Interviewer: The target is a sulfotransferase domain-containing protein from Marinobacter vinifirmus: MANIFEKLFAMKAMIMNQNIPELAEQFDKPLFIWIRRDPIFNIQSALEARKRQYGDINTWYSFKIKEYPHLKDLDPLESVAGQIAAINRSVEQGIAALPEHKKLVVQYEDFCQRPEYYYNEITRRLVEQGGVRAEQVPEYSGEVSFSNTNRWRLEEYSQGDAERVYEAVTTGKE

The starting design is a 65-residue minibinder: LEVFIDDPKNTEDTDGLSKEKIREILKKQLKGIDPKSDVFVIVEDSDLDDNDSFRKLVKILEILS

In silico complex, binder last:
């Protein structure tokens, strides 16, 4: 088969989570794919990133979002829970403003069970945007499933601690 | 398929900047990408460096290239 795209890019946007509308303006045919995951495991991954990058779960990792001044000195679990919740709010707001054909929400846990379904959702949107004709779309040839990594691994906190703290942060009761 | 991952250690502060300044920063970061390209912008609720979700998604997107 001949190449279907002259240029095809995939980017992971970190600074851009706070600025999705402005990022969308930079391209004629963007497709935003919001990968959502059980926030408890996002919290774990963020704490693991602090340990991997700095050897210290107390050291802030990644962008200093506007909430940083009041999050940075909290207990690490509370700090990361607030970080994840704030990023979620910014992404939700930015994605909500996009037309349906420029966005797709992917639930990580479901994606791991049925990646072909999401491949078809992605390609349908590419056809709608005019980047490819439907008859040019390759049949799915990928994995039937992926093994997801939703297992609690941290020793510093229990999974229940993370659940309690995230609920408090998202309900505003702290 | 060309893959770009923003550097999580490059922590430029955009808080309080005008939208015009933000657009300037984005234009500089993206100047190597033709605006007419087909672009997947993959967004997560966390700024992870393990990239597990991103890698899995890119793997199926590679079918298109």
């Amino acid at each position: 088969m001949a190449n279907i795209f002259e240029k095809l890019f995939a980017m992971k946007a970190m600074i851009m989570n706070q600025n999705i509308p402005e990022l969308a303006e930079q391209f004629d045919k963007p497709l935003f794919i919001w990968i959502r995951r059980d926030p408890i495991f996002n919290i774990q991954s963020a704490l693991e990133a602090r340990k991997r990058q700095y050897g210290d779960i107390n050291t802030w990792y990644s962008f200093k979002i506007k909430e940083y001044p009041h999050l940075k000195d909290l207990d690490p679990l509370e700090s990361v829970a607030g970080q994840i919740a704030a990023i979620n709010r910014s992404v939700e707001q930015g994605i909500a403003a996009l037309p349906e054909h420029k966005k797709l929400v992917v639930q990580y846990e479901d994606f791991c069970q049925r990646p072909e379904y999401y491949y078809n959702e992605i390609t349908r949107r590419l056809v709608e945007q005019g980047g490819v004709r439907a008859e040019q779309v390759p049949e799915y040839s990928g994995e039937v499933s992926f093994s997801n990594t939703n297992r609690w691994r941290l020793e510093e906190y229990s999974q229940g601690d993370a659940e309690r703290v995230y609920e408090a942060v998202t309900t505003g009761k702290e | 398929l060309e893959v770009f991952i923003d550097d999580p250690k490059n922590t430029e502060d955009t808080d309080g900047l005008s939208k015009e300044k933000i657009r300037e920063i984005l234009k500089k970061q993206l100047k190597g990408i033709d605006p007419k390209s087909d672009v997947f912008v993959i967004v997560e609720d966390s700024d992870l460096d393990d990239n597990d979700s991103f890698r899995k998604l890119v793997k199926i997107l590679e079918i298109l290239s």

How does it sit?

Designer: Its first strand pairs with target residues L8 to K12, and its second runs between that segment and the target's L31 to I35. Its first helix lies against target M16, L23 and F27, and its second against F111, Y119 and I122. All structures and outcomes here are computed, and none is confirmed by experiment.

Interviewer: What does F40V do in the binder's second strand?

Designer: The mutant ranks about the same, so the starting design remains the current lead. Phenylalanine touches target L8, A10, L31, I33, I122 and L126. Valine keeps only the I33 packing but preserves backbone bonds to target F9 and M11, suggesting that pairing matters more here than bulk.

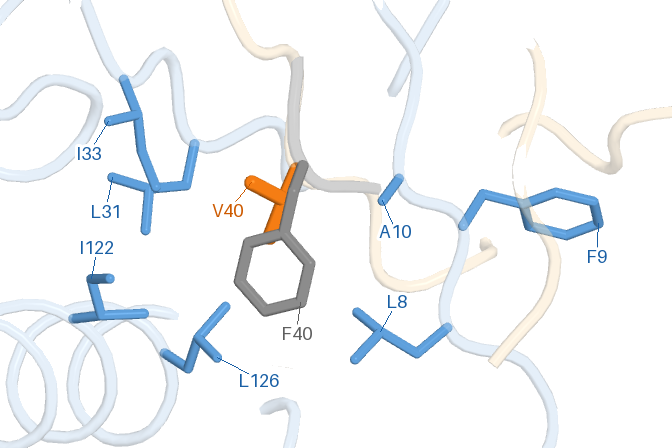
F40V is shown near target L8, I33 and I122, with the old side chain gray, the new one orange and target residues blue. Only one of the repeated predictions is pictured each time, with dashes for its possible hydrogen bonds; the discussion ignores those that don't recur across predictions.

Interviewer: What about the loop swaps D38E and D49E together?

Designer: Predicted binding is essentially unchanged, and neither is kept. The longer acids preserve their salt bridges, position 38 with target K29 and position 49 with target R52, so both sites appear to tolerate extra reach.

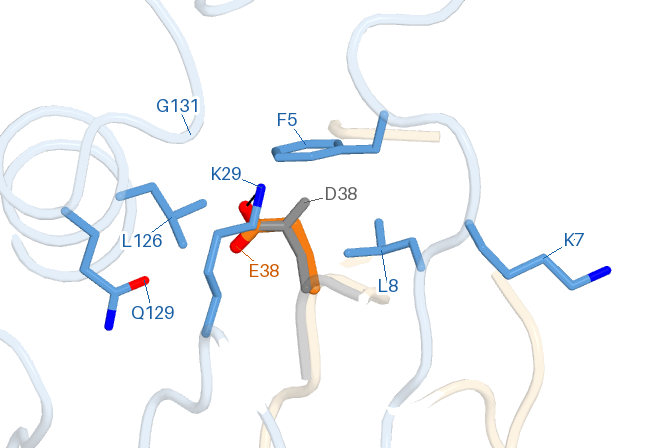
D38E is shown with target F5, K7 and K29.

Interviewer: And F4Y in the first strand, with S46A in a loop?

Designer: This mutant is predicted to bind better and becomes the current lead. Tyrosine keeps phenylalanine's backbone bonds to target A10 and K12 and its contact with M11. Alanine still touches target N42 and adds I84, a plausible partner for a nonpolar methyl group. Binder D6 also gains target A13 and F63. Neither swap can be credited alone.

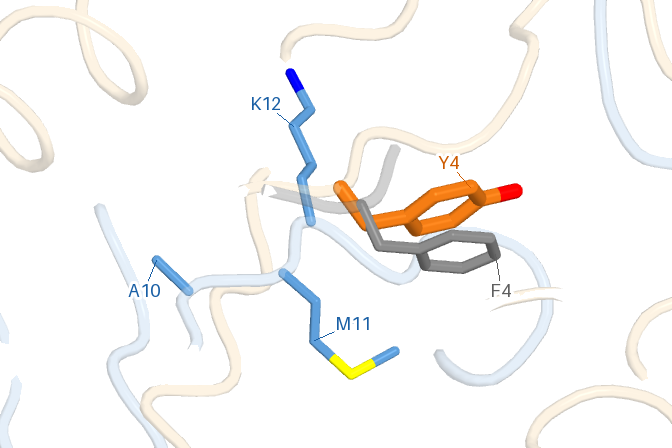
F4Y is shown beside target A10, M11 and K12.

Interviewer: How does E12Q fare, in the loop after the first strand?

Designer: It ranks lower and is dropped. Glutamate's backbone bonds to target K64, whereas glutamine only grazes target I15 and F63. Binder N10 also loses its backbone bond to target F63, so the cost may come from a shifted loop.

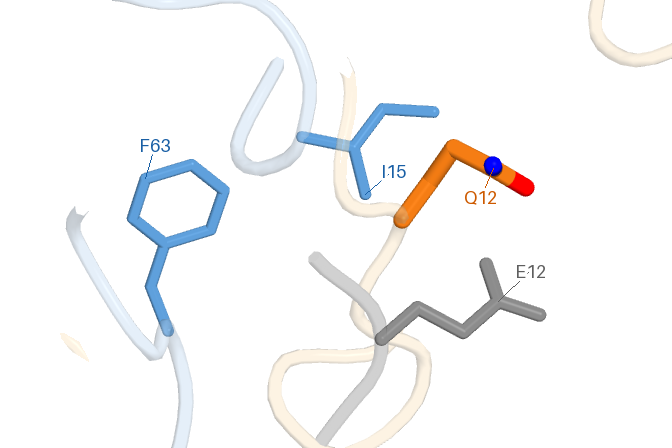
E12Q is shown with target I15 and F63.

Interviewer: What happens with L48G in a loop and F54L in the second helix?

Designer: The ranking holds steady, and the current lead stays. Glycine gives up leucine's packing against target Y61, S62 and Q83 but makes a backbone hydrogen bond to S45. Position 54 keeps target K12 while losing A10 and M11. The contacts don't explain why these losses cost so little.

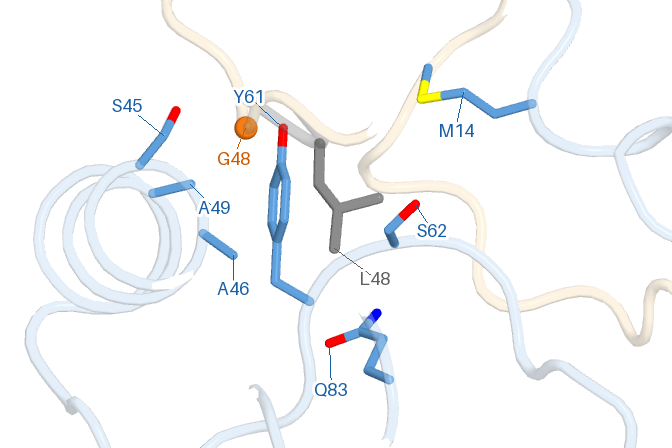
L48G is shown among target S45, Y61, S62 and Q83.

Interviewer: And D52E, at the start of the second helix?

Designer: It ranks level and is not adopted. A hydrogen bond to target Y108 gives way to one with T149, apparently an even trade.

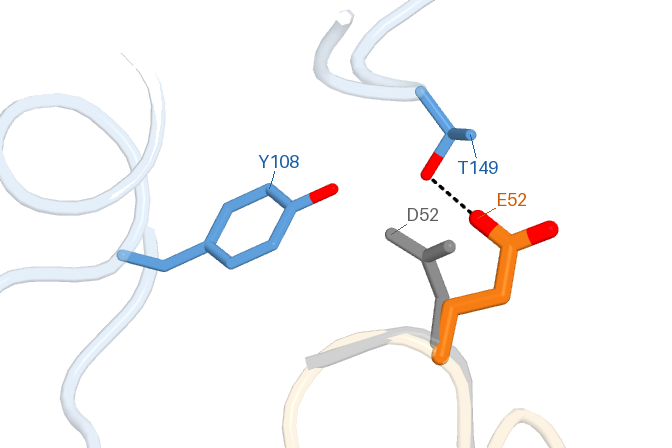
D52E is shown with target Y108 and T149.

Interviewer: What does the loop swap D13F do?

Designer: The modelled interface deteriorates, so aspartate stays. It only brushes target K64, while phenylalanine rests against I65 and K66. However, binder E12 loses its backbone bond to target K64, and binder D6 and N10 lose packing against target F63. The ring seems to gain contact at its neighbours' expense.

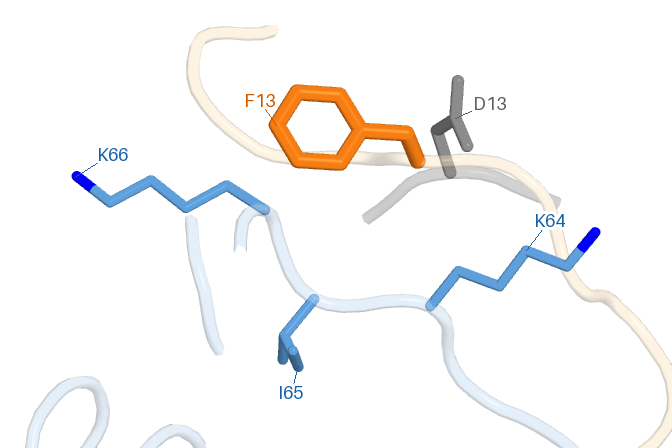
D13F is shown beside target K64, I65 and K66.

Interviewer: How about V43R and D45H, around the end of the second strand?

Designer: That mutant ranks far worse and is discarded. In the current lead, valine pairs with target M11 and A13 and touches I35, while aspartate forms a salt bridge with target K12. Arginine instead pairs with target I33 and I35 and bonds to N17. Histidine loses the bridge and sits against target N42, I84, I87 and N88. Altered strand pairing and a less negative charge near target K12 could both hurt, but the swaps aren't separated.

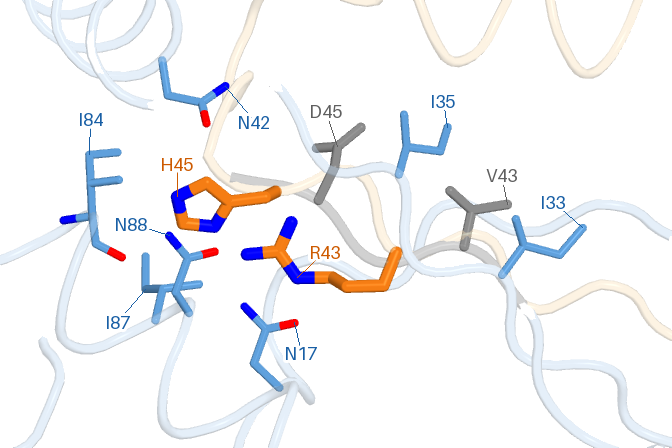
V43R and D45H are shown with target N17, I35, I84 and N88.

Interviewer: And L61V in the second helix?

Designer: Predicted binding hardly moves, and leucine stays. Leucine rests on target I122, whereas valine only skims I122 and L8, so close packing there seems dispensable.

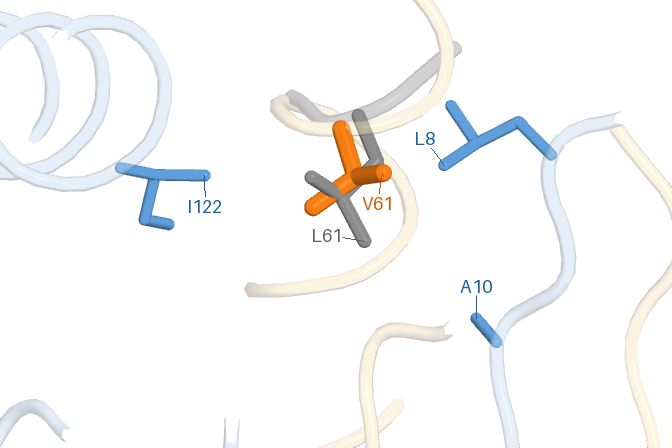
L61V is shown near target L8, A10 and I122.

Interviewer: What about D47N, in the loop before that helix?

Designer: It is predicted to bind more weakly and is set aside. Asparagine keeps the backbone bond to target K12 but loses the salt bridge with R37 and the hydrogen bond to N42. The side chains are similar in size, which points to charge, although binder N10 and E12 also lose backbone bonds to the target.

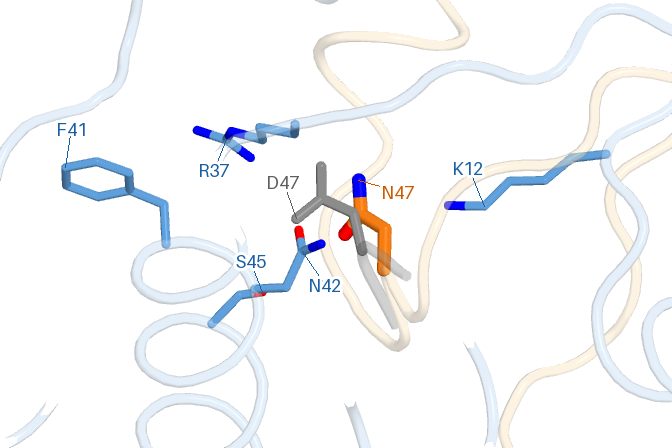
D47N is shown with target K12, R37 and N42.

Interviewer: How does K59E fare in the second helix?

Designer: It ranks about the same and isn't kept. Lysine's salt bridge with target E143 is replaced by two negative charges close together, and glutamate touches target F146. Solvent may screen these charges, but the contacts alone don't explain the tolerance.

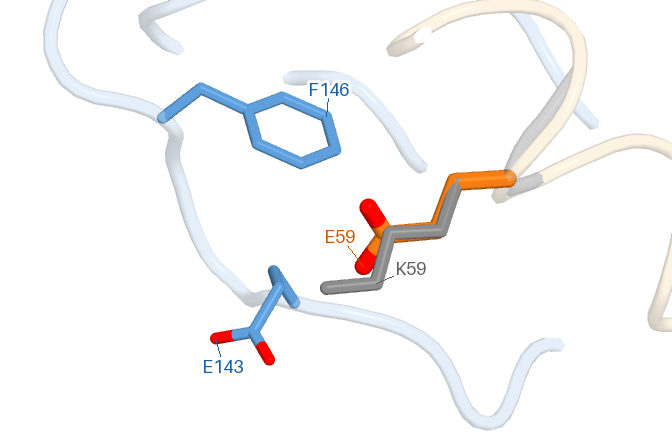
K59E is shown beside target E143 and F146.

Interviewer: And V39N, at the start of the second strand?

Designer: The modelled interface improves, making this the current lead, with F4Y and S46A carried along. Asparagine keeps valine's backbone bond to target F9 and contacts with K29 and G131, but loses K7 and L8. Nearby, binder P35, K36 and I42 gain target Q26, F27 and P30, respectively. The benefit may lie in how this stretch settles, since asparagine's own contacts don't account for it.

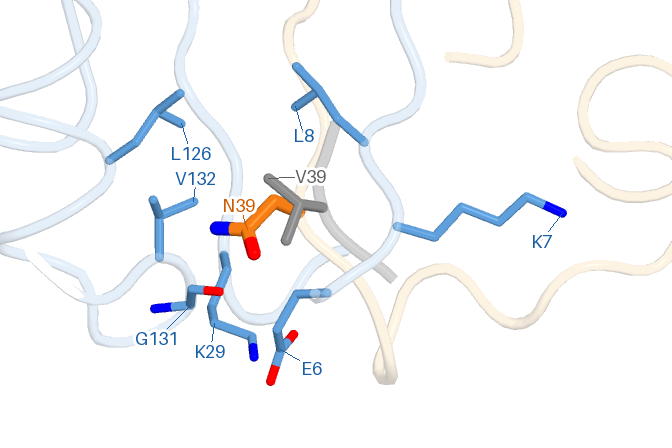
V39N is shown among target K7, L8, K29 and G131.

Interviewer: What do E2M and V43L do, one in each strand?

Designer: They leave the ranking much as it is, and neither carries forward. Methionine loses the salt bridge with target K7 but keeps backbone bonds to L8 and A10. Leucine retains target M11 and I35 and adds K12. Preserved pairing may explain the tolerance.

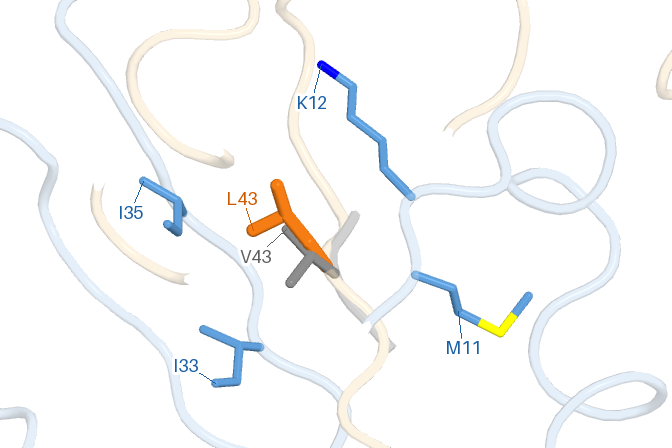
V43L is shown with target M11, K12 and I35.

Interviewer: What about D38I in a loop, with L57I in the second helix?

Designer: The pair is predicted to bind worse and is dropped. Position 38 moves from target E6 and K7 to M11 and F27. Position 57 keeps target F111 but trades I33 for I35 and V106. Binder D6 also loses its hydrogen bond to target I15. This suggests a wider rearrangement, which can't be pinned on either swap.

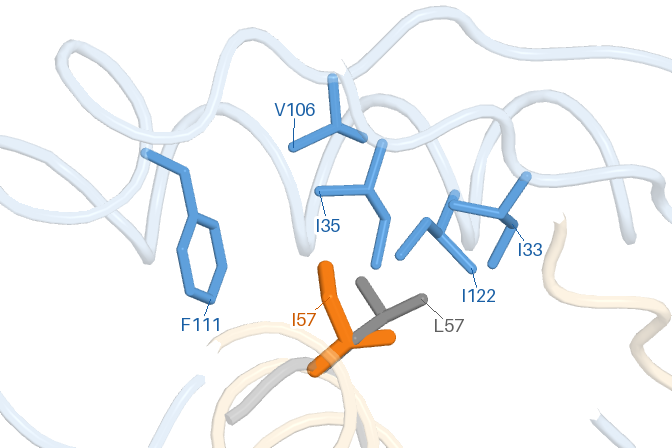
L57I is shown among target I33, I35, V106 and F111.

Interviewer: And I60L, further along that helix?

Designer: The modelled interface is about as good, so isoleucine stays. Both side chains contact target F111, Y119, Y140 and F146, and leucine adds P115. This aromatic patch seems to accept either shape.

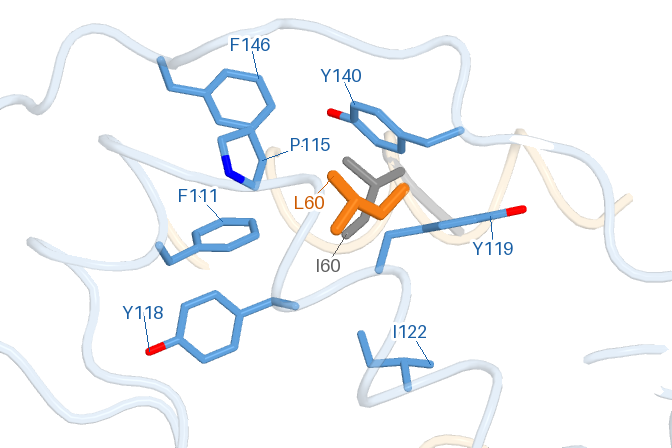
I60L is shown with target F111, P115, Y119, Y140 and F146.

Interviewer: How do the loop swaps D15E and N51E fare?

Designer: The mutant ties with the current lead and doesn't replace it. Either acid at position 15 touches target K66. Position 51 loses its hydrogen bond to target K12 and finds no stable partner, suggesting that bond is not essential.

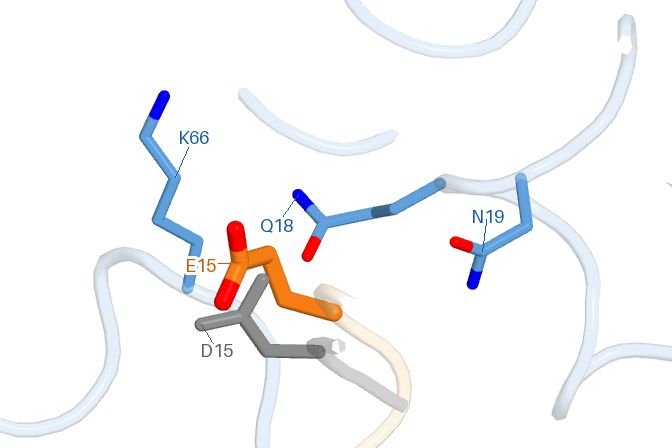
D15E is shown near target Q18, N19 and K66.

Interviewer: What does L64F do in the second helix?

Designer: Predicted binding is similar, and leucine is retained. Phenylalanine keeps target L8, Y119 and T123 and also reaches L126 and P138. There appears to be room for a ring, but no reward for filling it.

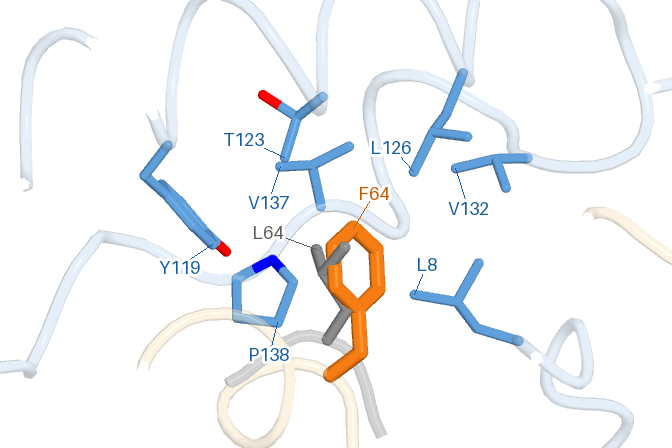
L64F is shown with target L8, Y119, T123, L126 and P138.

Interviewer: Which design is best overall?

Designer: The one carrying F4Y, V39N and S46A, which ranks far better than the start: LEVYIDDPKNTEDTDGLSKEKIREILKKQLKGIDPKSDNFVIVEDADLDDNDSFRKLVKILEILS

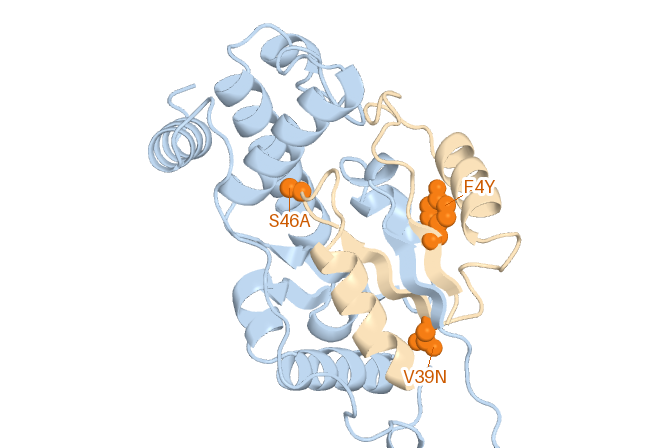
The final complex is shown with the target pale blue, the binder pale orange and the side chains changed by F4Y, V39N and S46A as orange spheres.

Interviewer: So what does this target want from a binder?

Designer: The predictions favor backbone pairing, with binder positions 2 to 6 along target L8 to K12, and positions 39 to 44 between the target's strands. They favor asparagine over valine at binder position 39, and tyrosine at 4 together with alanine at 46. Nonpolar side chains at binder positions 22, 26, 57, 60 and 64 cover the target's hydrophobic patches, with some freedom of shape at 60 and 64.

Charge appears to matter selectively. Aspartate at binder position 47, facing target R37, is preferred, while the salt bridges from binder positions 2 and 59 look expendable. The predictions disfavor E12Q and D13F, which both loosen the loop along target F63 and K64, as well as V43R with D45H and D38I with L57I. Added contact alone is a poor guide, and what a swap does to the surrounding backbone appears to count at least as much.